Student: The target is an SDR family NAD(P)-dependent oxidoreductase from Bacillales.

Target sequence: VNIASVAGLVAGKGGAAYTATKHGVIGYTKHLSSEYARYGIKINAICPGTIETPLVKDVLAGIPKDLVPTRTFGQVEQVADLAVFLASDEAKFISGAAVPIDGGFTIQ

Starting binder: MSPLEELRERVIEEIEKGPSMIIVVRSPDGVVKPISADPDAPLESIIEYLARGVPDFVEELASQ

A model of the two together, with the target as the first chain:
């Protein structure tokens, strides 16, 4: 699969609509967390960076890893393990967070 | 399979479908739900989806 639009989104080259959507999801997560906290409901968001999956594997071969501070792409298991942690009792006091898991891409 | 193991598998499946932001919802009783958001979808559609998903989940919990 050689989908230029997927490569752009994966490499962080999305336009204004992508950026607005990302911030909208983050903002809405924080709002919902505040609204439902009194019921003991916890809501957090995960913001993955470039993740190596079978769908995009060939596209990623053409993308420079030096765009990511750790010089590596993420794995689906890393995202899933973060989700499990955020849902666990160990993360009870984490609510309304938006957690990037992107090898440091967004700190640049 | 435990709820957290089910959550783990659901998140893997969603990420493998394409780039997604994952919203993790947990009840005080430990029932968990992932909600995936496709950043390539129109913002209005994502907001509407989220506005239904969390209240629906809360209503499910209340019906117990």
């Amino acid at each position: 699969v050689n989908i230029a639009s997927v490569a752009g989104l994966v490499a962080g080259k999305g336009g204004a609509a992508y950026t607005a959507t990302k911030h909208g999801v983050i903002g809405y997560t924080k709002h919902l967390s505040s609204e439902y906290a009194r019921y003991g409901i916890k809501i957090n968001a995960i913001c993955p960076g470039t993740i190596e999956t079978p769908l995009v594997k060939d596209v990623l071969a053409g993308i420079p890893k030096d765009l990511v501070p750790t010089r590596t792409f993420g794995q689906v298991e890393q995202v899933a393990d973060l989700a499990v942690f955020l849902a666990s009792d160990e993360a009870k006091f984490i609510s309304g967070a938006a957690v990037p898991i992107d090898g440091g891409f967004t700190i640049q | 399979m435990s709820p957290l193991e089910e959550l783990r598998e659901r998140v893997i499946e969603e990420i493998e479908k394409g780039p997604s932001m994952i919203i993790v919802v947990r009840s005080p009783d430990g029932v968990v739900k992932p909600i995936s958001a496709d950043p390539d979808a129109p913002l209005e559609s994502i907001i509407e989806y989220l506005a239904r998903g969390v209240p629906d989940f809360v209503e499910e919990l209340a019906s117990q």

All the structures and binding outcomes here are predictions from modeled complexes, not measurements.

Does p.Ile23Met help or hurt?

Tutor: Neither, in the prediction. Ile23, in the binder's first strand, rests against target Val25. Methionine keeps that contact and also reaches Thr29, but this exchange of hydrophobic side chains brings no evident advantage. The starting binder remains the working design.

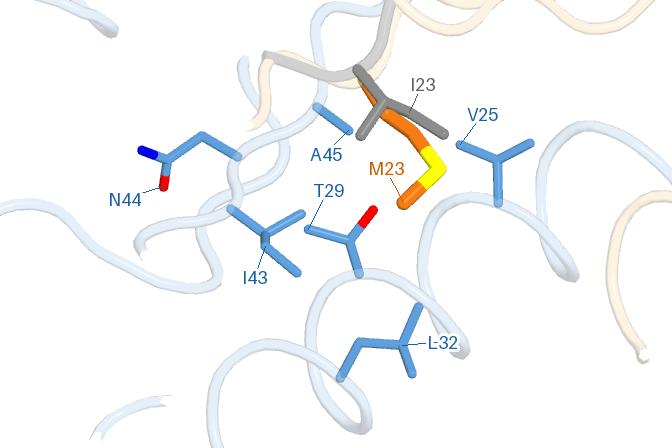
Position 23 in p.Ile23Met with target Val25, Thr29 and Ile43; the old side chain is gray, the new one orange and the target's residues blue. The close-ups each come from a single predicted structure, whose polar contacts are dashed; the text counts only contacts that most of the models share.

Student: Is the binder improved by p.Lys17Pro + p.Ala37Gly?

Tutor: It appears not; predicted binding worsens. Position 17, in the first helix, only skims the target either way. In the second strand, glycine lacks the methyl group that Ala37 sets against target Val25. That loss could matter, as could proline disturbing the helix, but this step cannot separate them. Neither is kept.

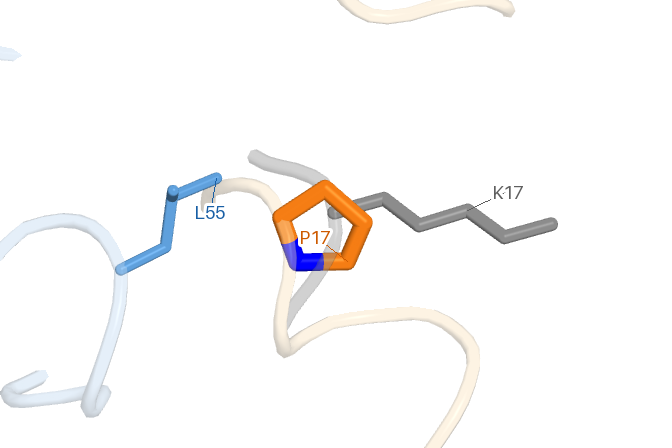
The p.Lys17Pro site beside target Leu55.

Student: Does p.Leu61Met give better affinity than the working design has?

Tutor: No, predicted affinity is about equal. Leu61, near the end of the second helix, just brushes target Ile41, and methionine makes no lasting contact. There seems little to lose here, and leucine stays.

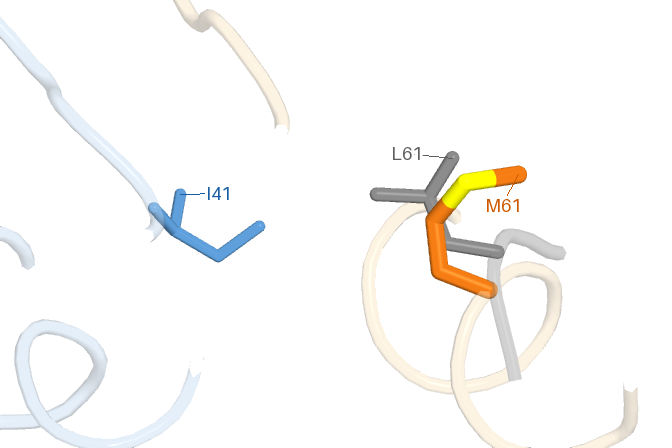
The p.Leu61Met site beside target Ile41.

Student: Is p.Lys17Glu likely to hurt the interaction?

Tutor: No, the interaction is expected to stay the same. Both side chains merely graze target Leu55. Tolerating a charge reversal suggests that this position has no important charged partner. Lys17 stays.

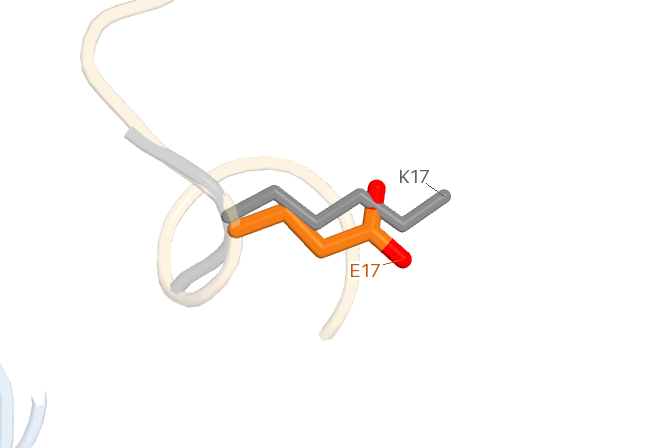
The p.Lys17Glu site, with no target residue close enough to be drawn.

Student: Does p.Leu7Lys help or hurt?

Tutor: It is predicted to hurt. Leu7, in the first helix, lies lightly against target Ala83, Val84 and Ala87. Lysine does not engage them, and binder Leu4 and Val24 both lose Ala87. A charge probably sits poorly beside this nonpolar patch, so leucine stays.

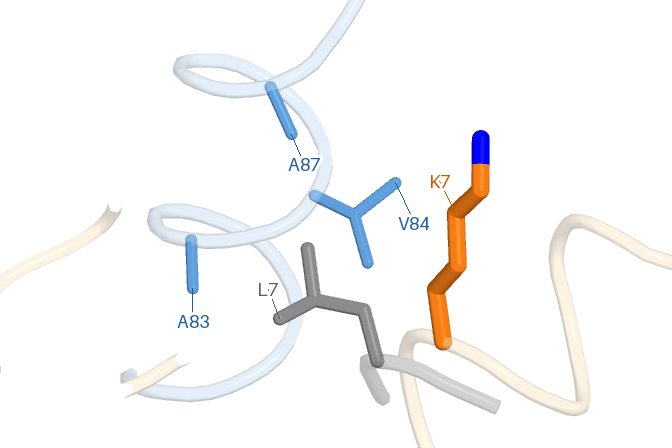
The p.Leu7Lys site with target Ala83, Val84 and Ala87.

Student: Is the binder improved by p.Arg8His + p.Ile23Lys?

Tutor: It appears not; predicted binding is far worse. In the first helix, Arg8's salt bridge to target Asp81 becomes a histidine hydrogen bond, while contact with Ala80 and Val84 survives. Lys23 leaves target Val25 for Ile43. Putting a charge among hydrophobic residues is a plausible cost, though the mutations are not tested separately. Both are dropped.

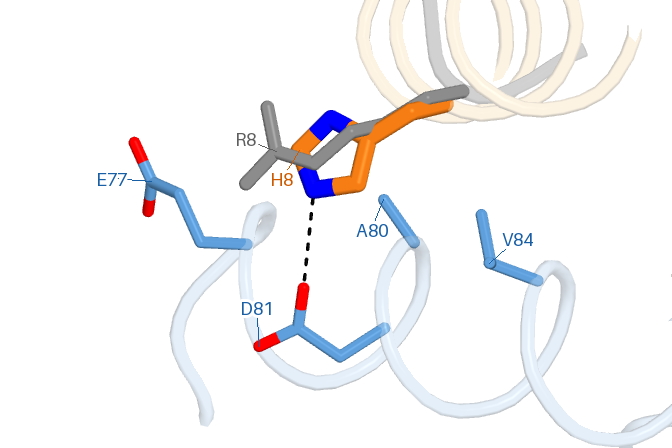
The p.Arg8His site with target Ala80, Asp81 and Val84.

Student: Does p.Glu16Gln give better affinity than the working design has?

Tutor: No, computed affinity is about equal. At this first-helix position, both residues have only glancing contact with target Thr53, Leu55 and Val76. The charge seems to matter little, and Glu16 stays.

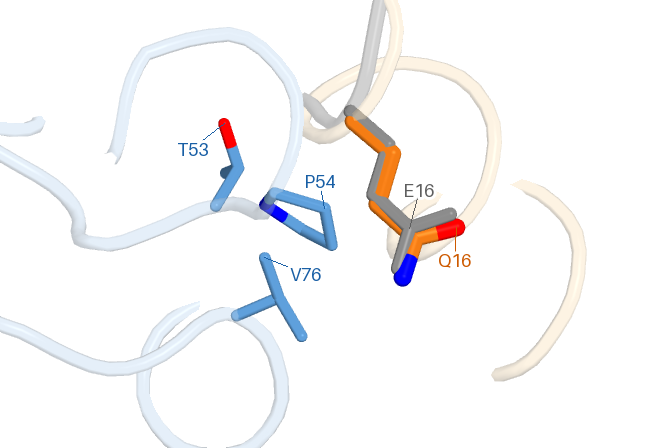
The p.Glu16Gln site with target Thr53, Pro54 and Val76.

Student: Is p.Leu7Tyr + p.Met21Val likely to hurt the interaction?

Tutor: Yes, the prediction is that it does. Tyr7 presses more fully against target Ala83, Val84 and Ala87. In the first strand, however, Met21 spans target Lys22, Val25, Ile26 and Cys47, while the shorter valine reaches only Val25. Lost reach may be responsible, or the bulky tyrosine may shift the helix, since binder Val11 and Ile15 also change contacts. Neither is kept.

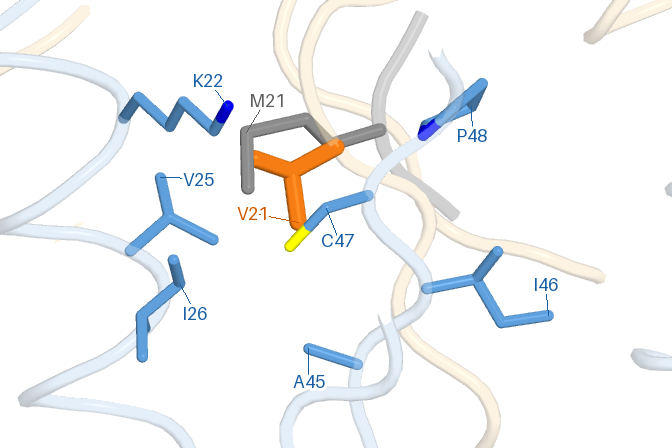
The p.Met21Val site with target Lys22, Val25, Ile26 and Cys47.

Student: Does p.Gly18Ala help or hurt?

Tutor: Neither, as modeled. Gly18, in the loop after the first helix, skims target Leu55. Alanine meets target Val1 instead, a small contact that apparently adds little. The working design is still the starting binder.

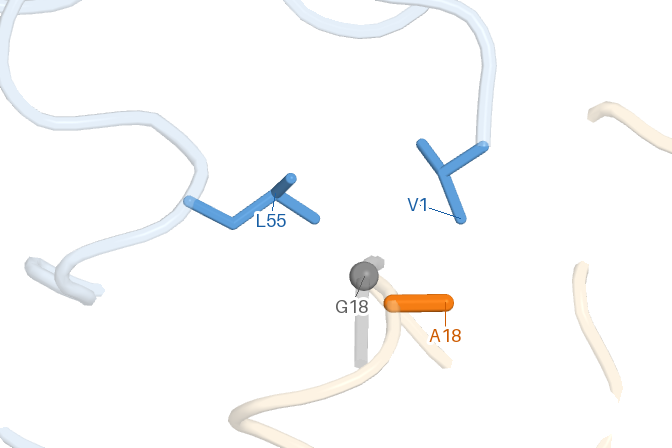
The p.Gly18Ala site with target Val1 and Leu55.

Student: Is the binder improved by p.Ala37Val?

Tutor: It appears so; predicted binding is better. Both residues touch target Val25, and the larger, branched valine may fill that space more snugly. Valine also tends to favor strands. Binder Leu7 settles against target Ala83 too, but that happens in neutral steps as well. Val37 joins the working design.

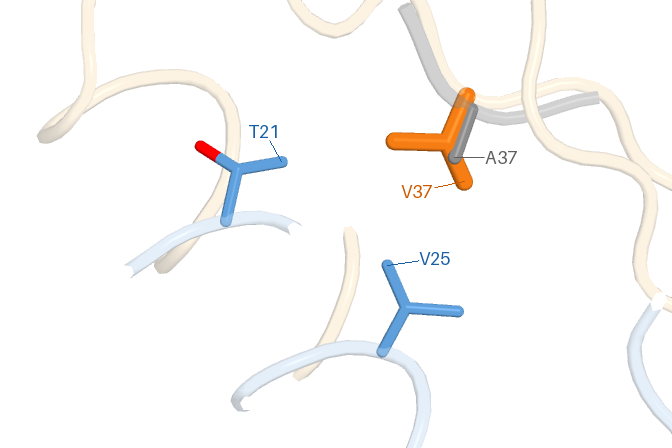
The p.Ala37Val site with target Thr21 and Val25.

Student: Does p.Val37Thr + p.Leu43Gln give better affinity than the working design has?

Tutor: No, predicted affinity is poorer. Threonine resembles valine in shape but carries a hydroxyl, and it loses hold of target Val25. In the second helix, Leu43 lightly touches target Ala20 and Thr21, whereas glutamine lies against Ala17. Both mutations add polarity facing the same largely nonpolar target helix, so either could be costly. Both are dropped.

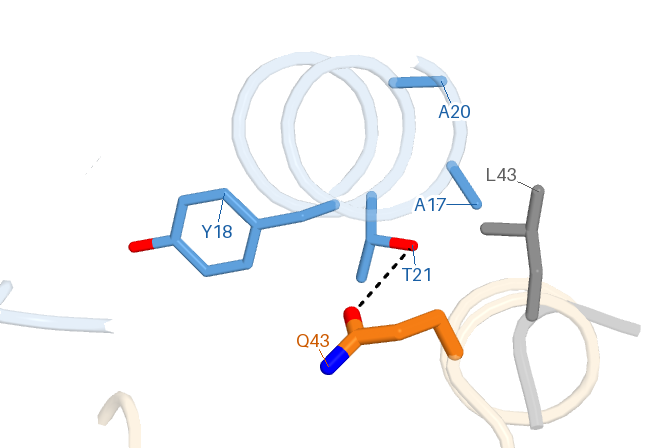
The p.Leu43Gln site with target Ala17, Tyr18, Ala20 and Thr21.

Student: Is p.Arg8Tyr likely to hurt the interaction?

Tutor: No, the modeled interaction stays about the same. Tyrosine gives up the salt bridge but lies against target Ala80, Asp81 and Val84. The bridge therefore seems replaceable, which casts some suspicion on Lys23 in the earlier pair, although histidine is not tyrosine. Arg8 stays.

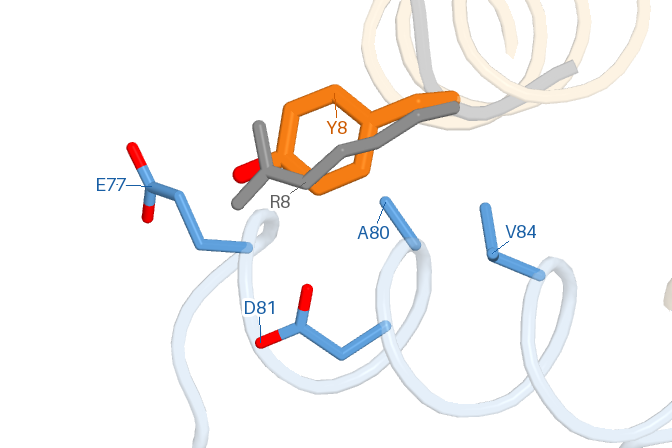
The p.Arg8Tyr site with target Ala80, Asp81 and Val84.

Student: Does p.Pro28Glu + p.Pro39Leu help or hurt?

Tutor: It is predicted to help. Both are loop positions. Pro28 touches target Gly40 and Ile41, while Glu28 gives up Ile41 but forms a backbone hydrogen bond with Gly40. Unlike proline, it has a backbone NH to offer. Leu39 keeps proline's contact with target Tyr18 and adds Thr21. Either could account for the gain, and both enter the working design.

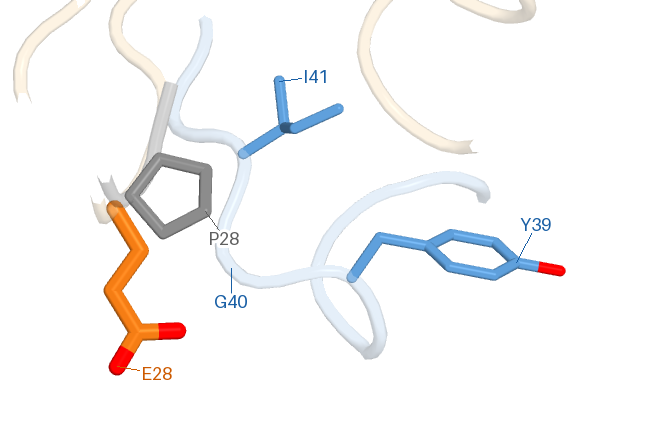
The p.Pro28Glu site with target Tyr39, Gly40 and Ile41.

Student: Is the binder improved by p.Ser20Asp?

Tutor: It appears not; computed binding worsens. Ser20, in the first strand, grazes target Pro48. Aspartate gains a salt bridge to target Lys13 and a hydrogen bond to Tyr18, but binder Met21 loses Lys22 and Ile23 loses Val25. The new polar bonds may not repay the cost of shedding water and rearranging the strand's contacts. Ser20 stays.

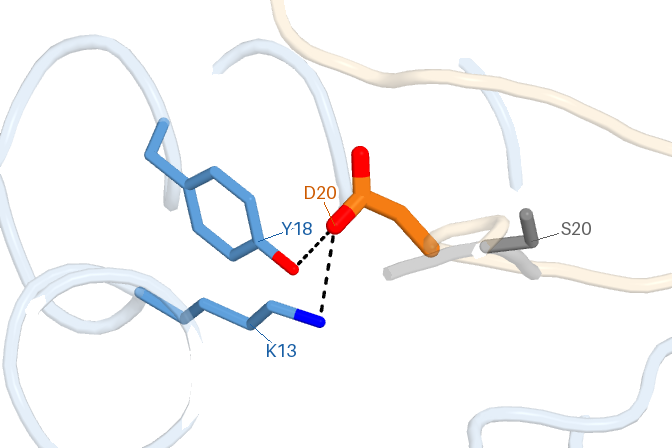
The p.Ser20Asp site with target Lys13 and Tyr18.

Student: Does p.Arg26Phe give better affinity than the working design has?

Tutor: No, poorer affinity is predicted. Arg26, in the first strand, forms a salt bridge with target Asp89 and a hydrogen bond to the Ala87 backbone. Phenylalanine loses both, though it keeps the backbone bond to Lys42 and lies against Lys42 and Ala87. A bulky nonpolar ring may fit this polar spot badly. It is not kept.

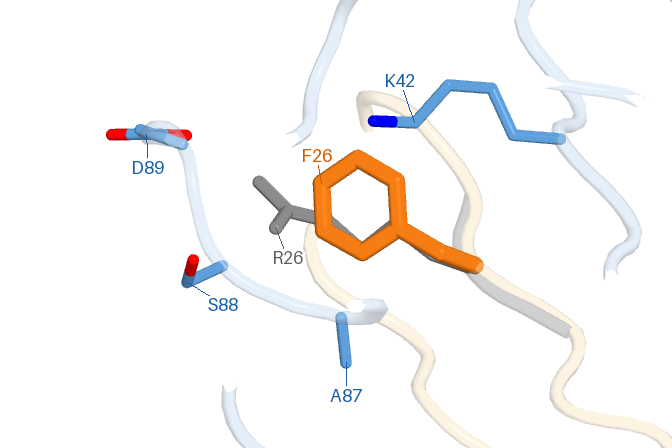
The p.Arg26Phe site with target Lys42, Ala87 and Asp89.

Student: Is p.Ser20Asp + p.Ile47Gln likely to hurt the interaction?

Tutor: Yes, it is expected to. Asp20 again pairs with target Lys13, and binder Met21 and Ile23 again lose contacts. Position 47, in the second helix, has no persistent target contact in either model. Asp20 is unfavorable alone, so it may suffice to explain this, leaving glutamine's effect unclear. Both are dropped.

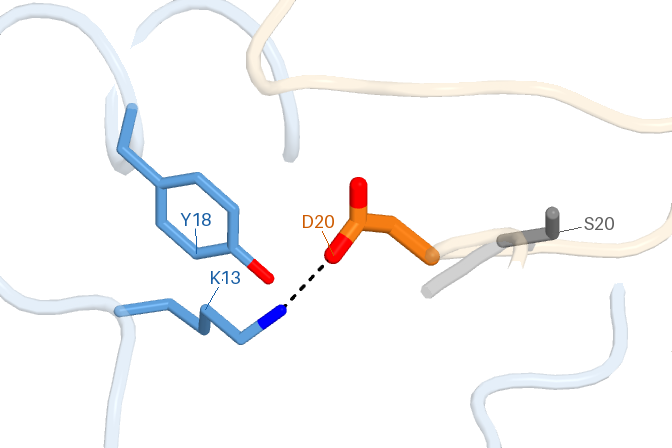
The p.Ser20Asp site in this paired variant, with target Lys13 and Tyr18.

Student: Does p.Lys17Glu + p.Ala51Asp help or hurt?

Tutor: It hurts, according to the prediction. Position 17 stays peripheral. In the second helix, Ala51 has no firm contact, while aspartate touches and hydrogen bonds to target Tyr28. Binder Ile23, however, loses Tyr28 and Val25. Since Glu17 alone is neutral in an earlier design, Asp51 is the likelier cause, perhaps by bringing charge into a hydrophobic area. Neither is kept.

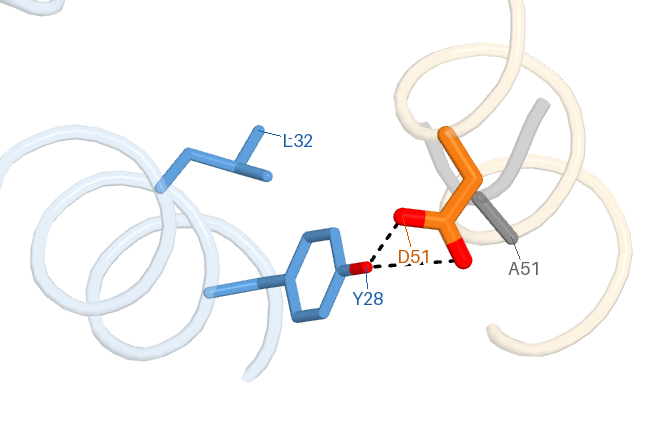
The p.Ala51Asp site with target Tyr28 and Leu32, with the old binder laid onto the new pose.

Student: Is the binder improved by p.Ala62Leu?

Tutor: It appears not; predicted binding hardly changes. Late in the second helix, Ala62 touches target Tyr36 and Tyr39, and leucine keeps only Tyr39. Binder Val54 gains contacts with Tyr28 and Leu32, so the changes may cancel. Ala62 stays.

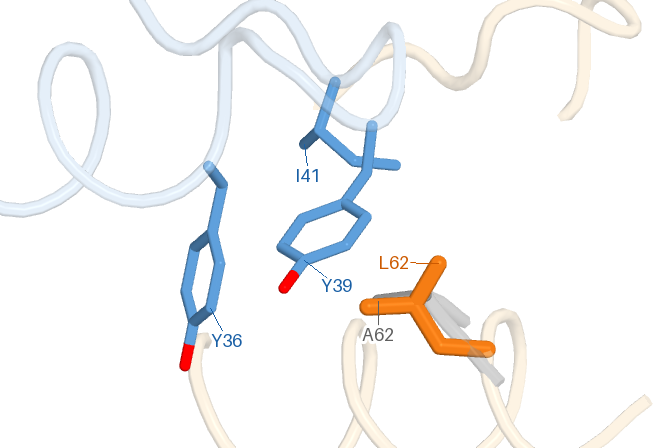
The p.Ala62Leu site with target Tyr36, Tyr39 and Ile41.

Student: Does p.Arg26Ser + p.Pro55Arg give better affinity than the working design has?

Tutor: Yes, predicted affinity is better. Ser26 keeps the backbone bond to target Lys42 and touches Ala87, but loses arginine's bonds to Asp89 and the Ala87 backbone. Those losses alone thus seem unlikely to explain the phenylalanine result; size may matter more. Pro55 skims target Tyr28 and Tyr36, and Arg55 makes no sustained contact, though removing proline may steady the second helix. The contacts do not clearly explain the gain, and neither mutation can claim it alone. Both are kept.

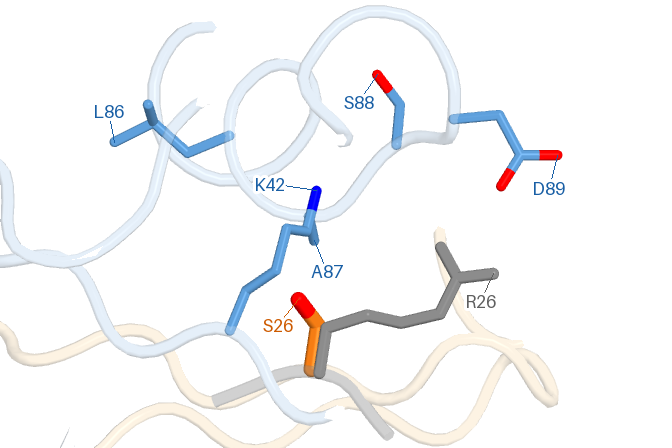
The p.Arg26Ser site with target Lys42, Ala87 and Asp89.

Student: Which design comes out best overall?

Tutor: The one carrying p.Arg26Ser + p.Pro28Glu + p.Ala37Val + p.Pro39Leu + p.Pro55Arg. It is predicted to bind far better than the starting binder, with a confidently modeled interface.

Final binder: MSPLEELRERVIEEIEKGPSMIIVVSSEDGVVKPISVDLDAPLESIIEYLARGVRDFVEELASQ

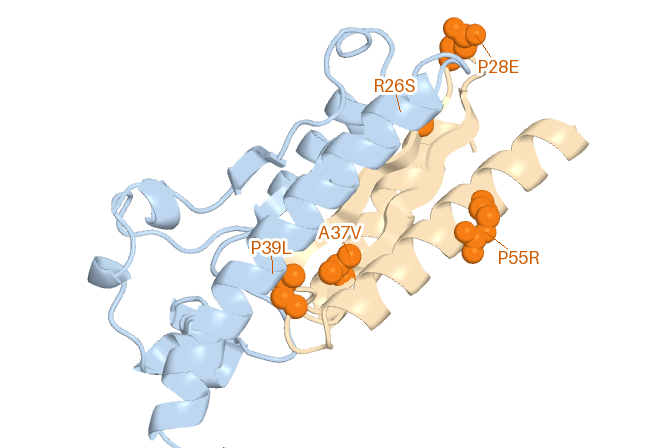
The whole final complex, with the target pale blue, the binder pale orange and the side chains that differ from the start as orange spheres.

Student: What does this target want from a binder?

Tutor: The predictions favor a paired strand flanked by hydrophobic surfaces. Binder residues 22, 24, 26 and 28 make backbone hydrogen bonds with target Ile46, Asn44, Lys42 and Gly40, respectively.

On one side, binder Leu4, Leu7, Val11, Ile12 and Ile15 cover the target helix running from Val76 to Ala87. Position 8 accepts arginine or tyrosine. On the other side, binder Met21, Leu39, Leu43, Ile46, Ile47 and Leu50 line the target helix from Tyr18 to Tyr28, while Val54, Phe57, Val58 and Leu61 cover Tyr36 and Ile41.

The predictions favor nonpolar side chains across both surfaces, isoleucine or methionine at 23, and valine at 37, although its direct contact fades in the final model. Serine at 26 and replacing the prolines at 28, 39 and 55 are supported only in their paired steps.

They argue against lysine at 7, aspartate at 20 and phenylalanine at 26. Less certainly, they disfavor shortening Met21 or adding charge or polarity at 23, 37, 43 and 51. An extra salt bridge or hydrogen bond does not ensure better predicted binding, especially when nearby hydrophobic contacts shift to accommodate it.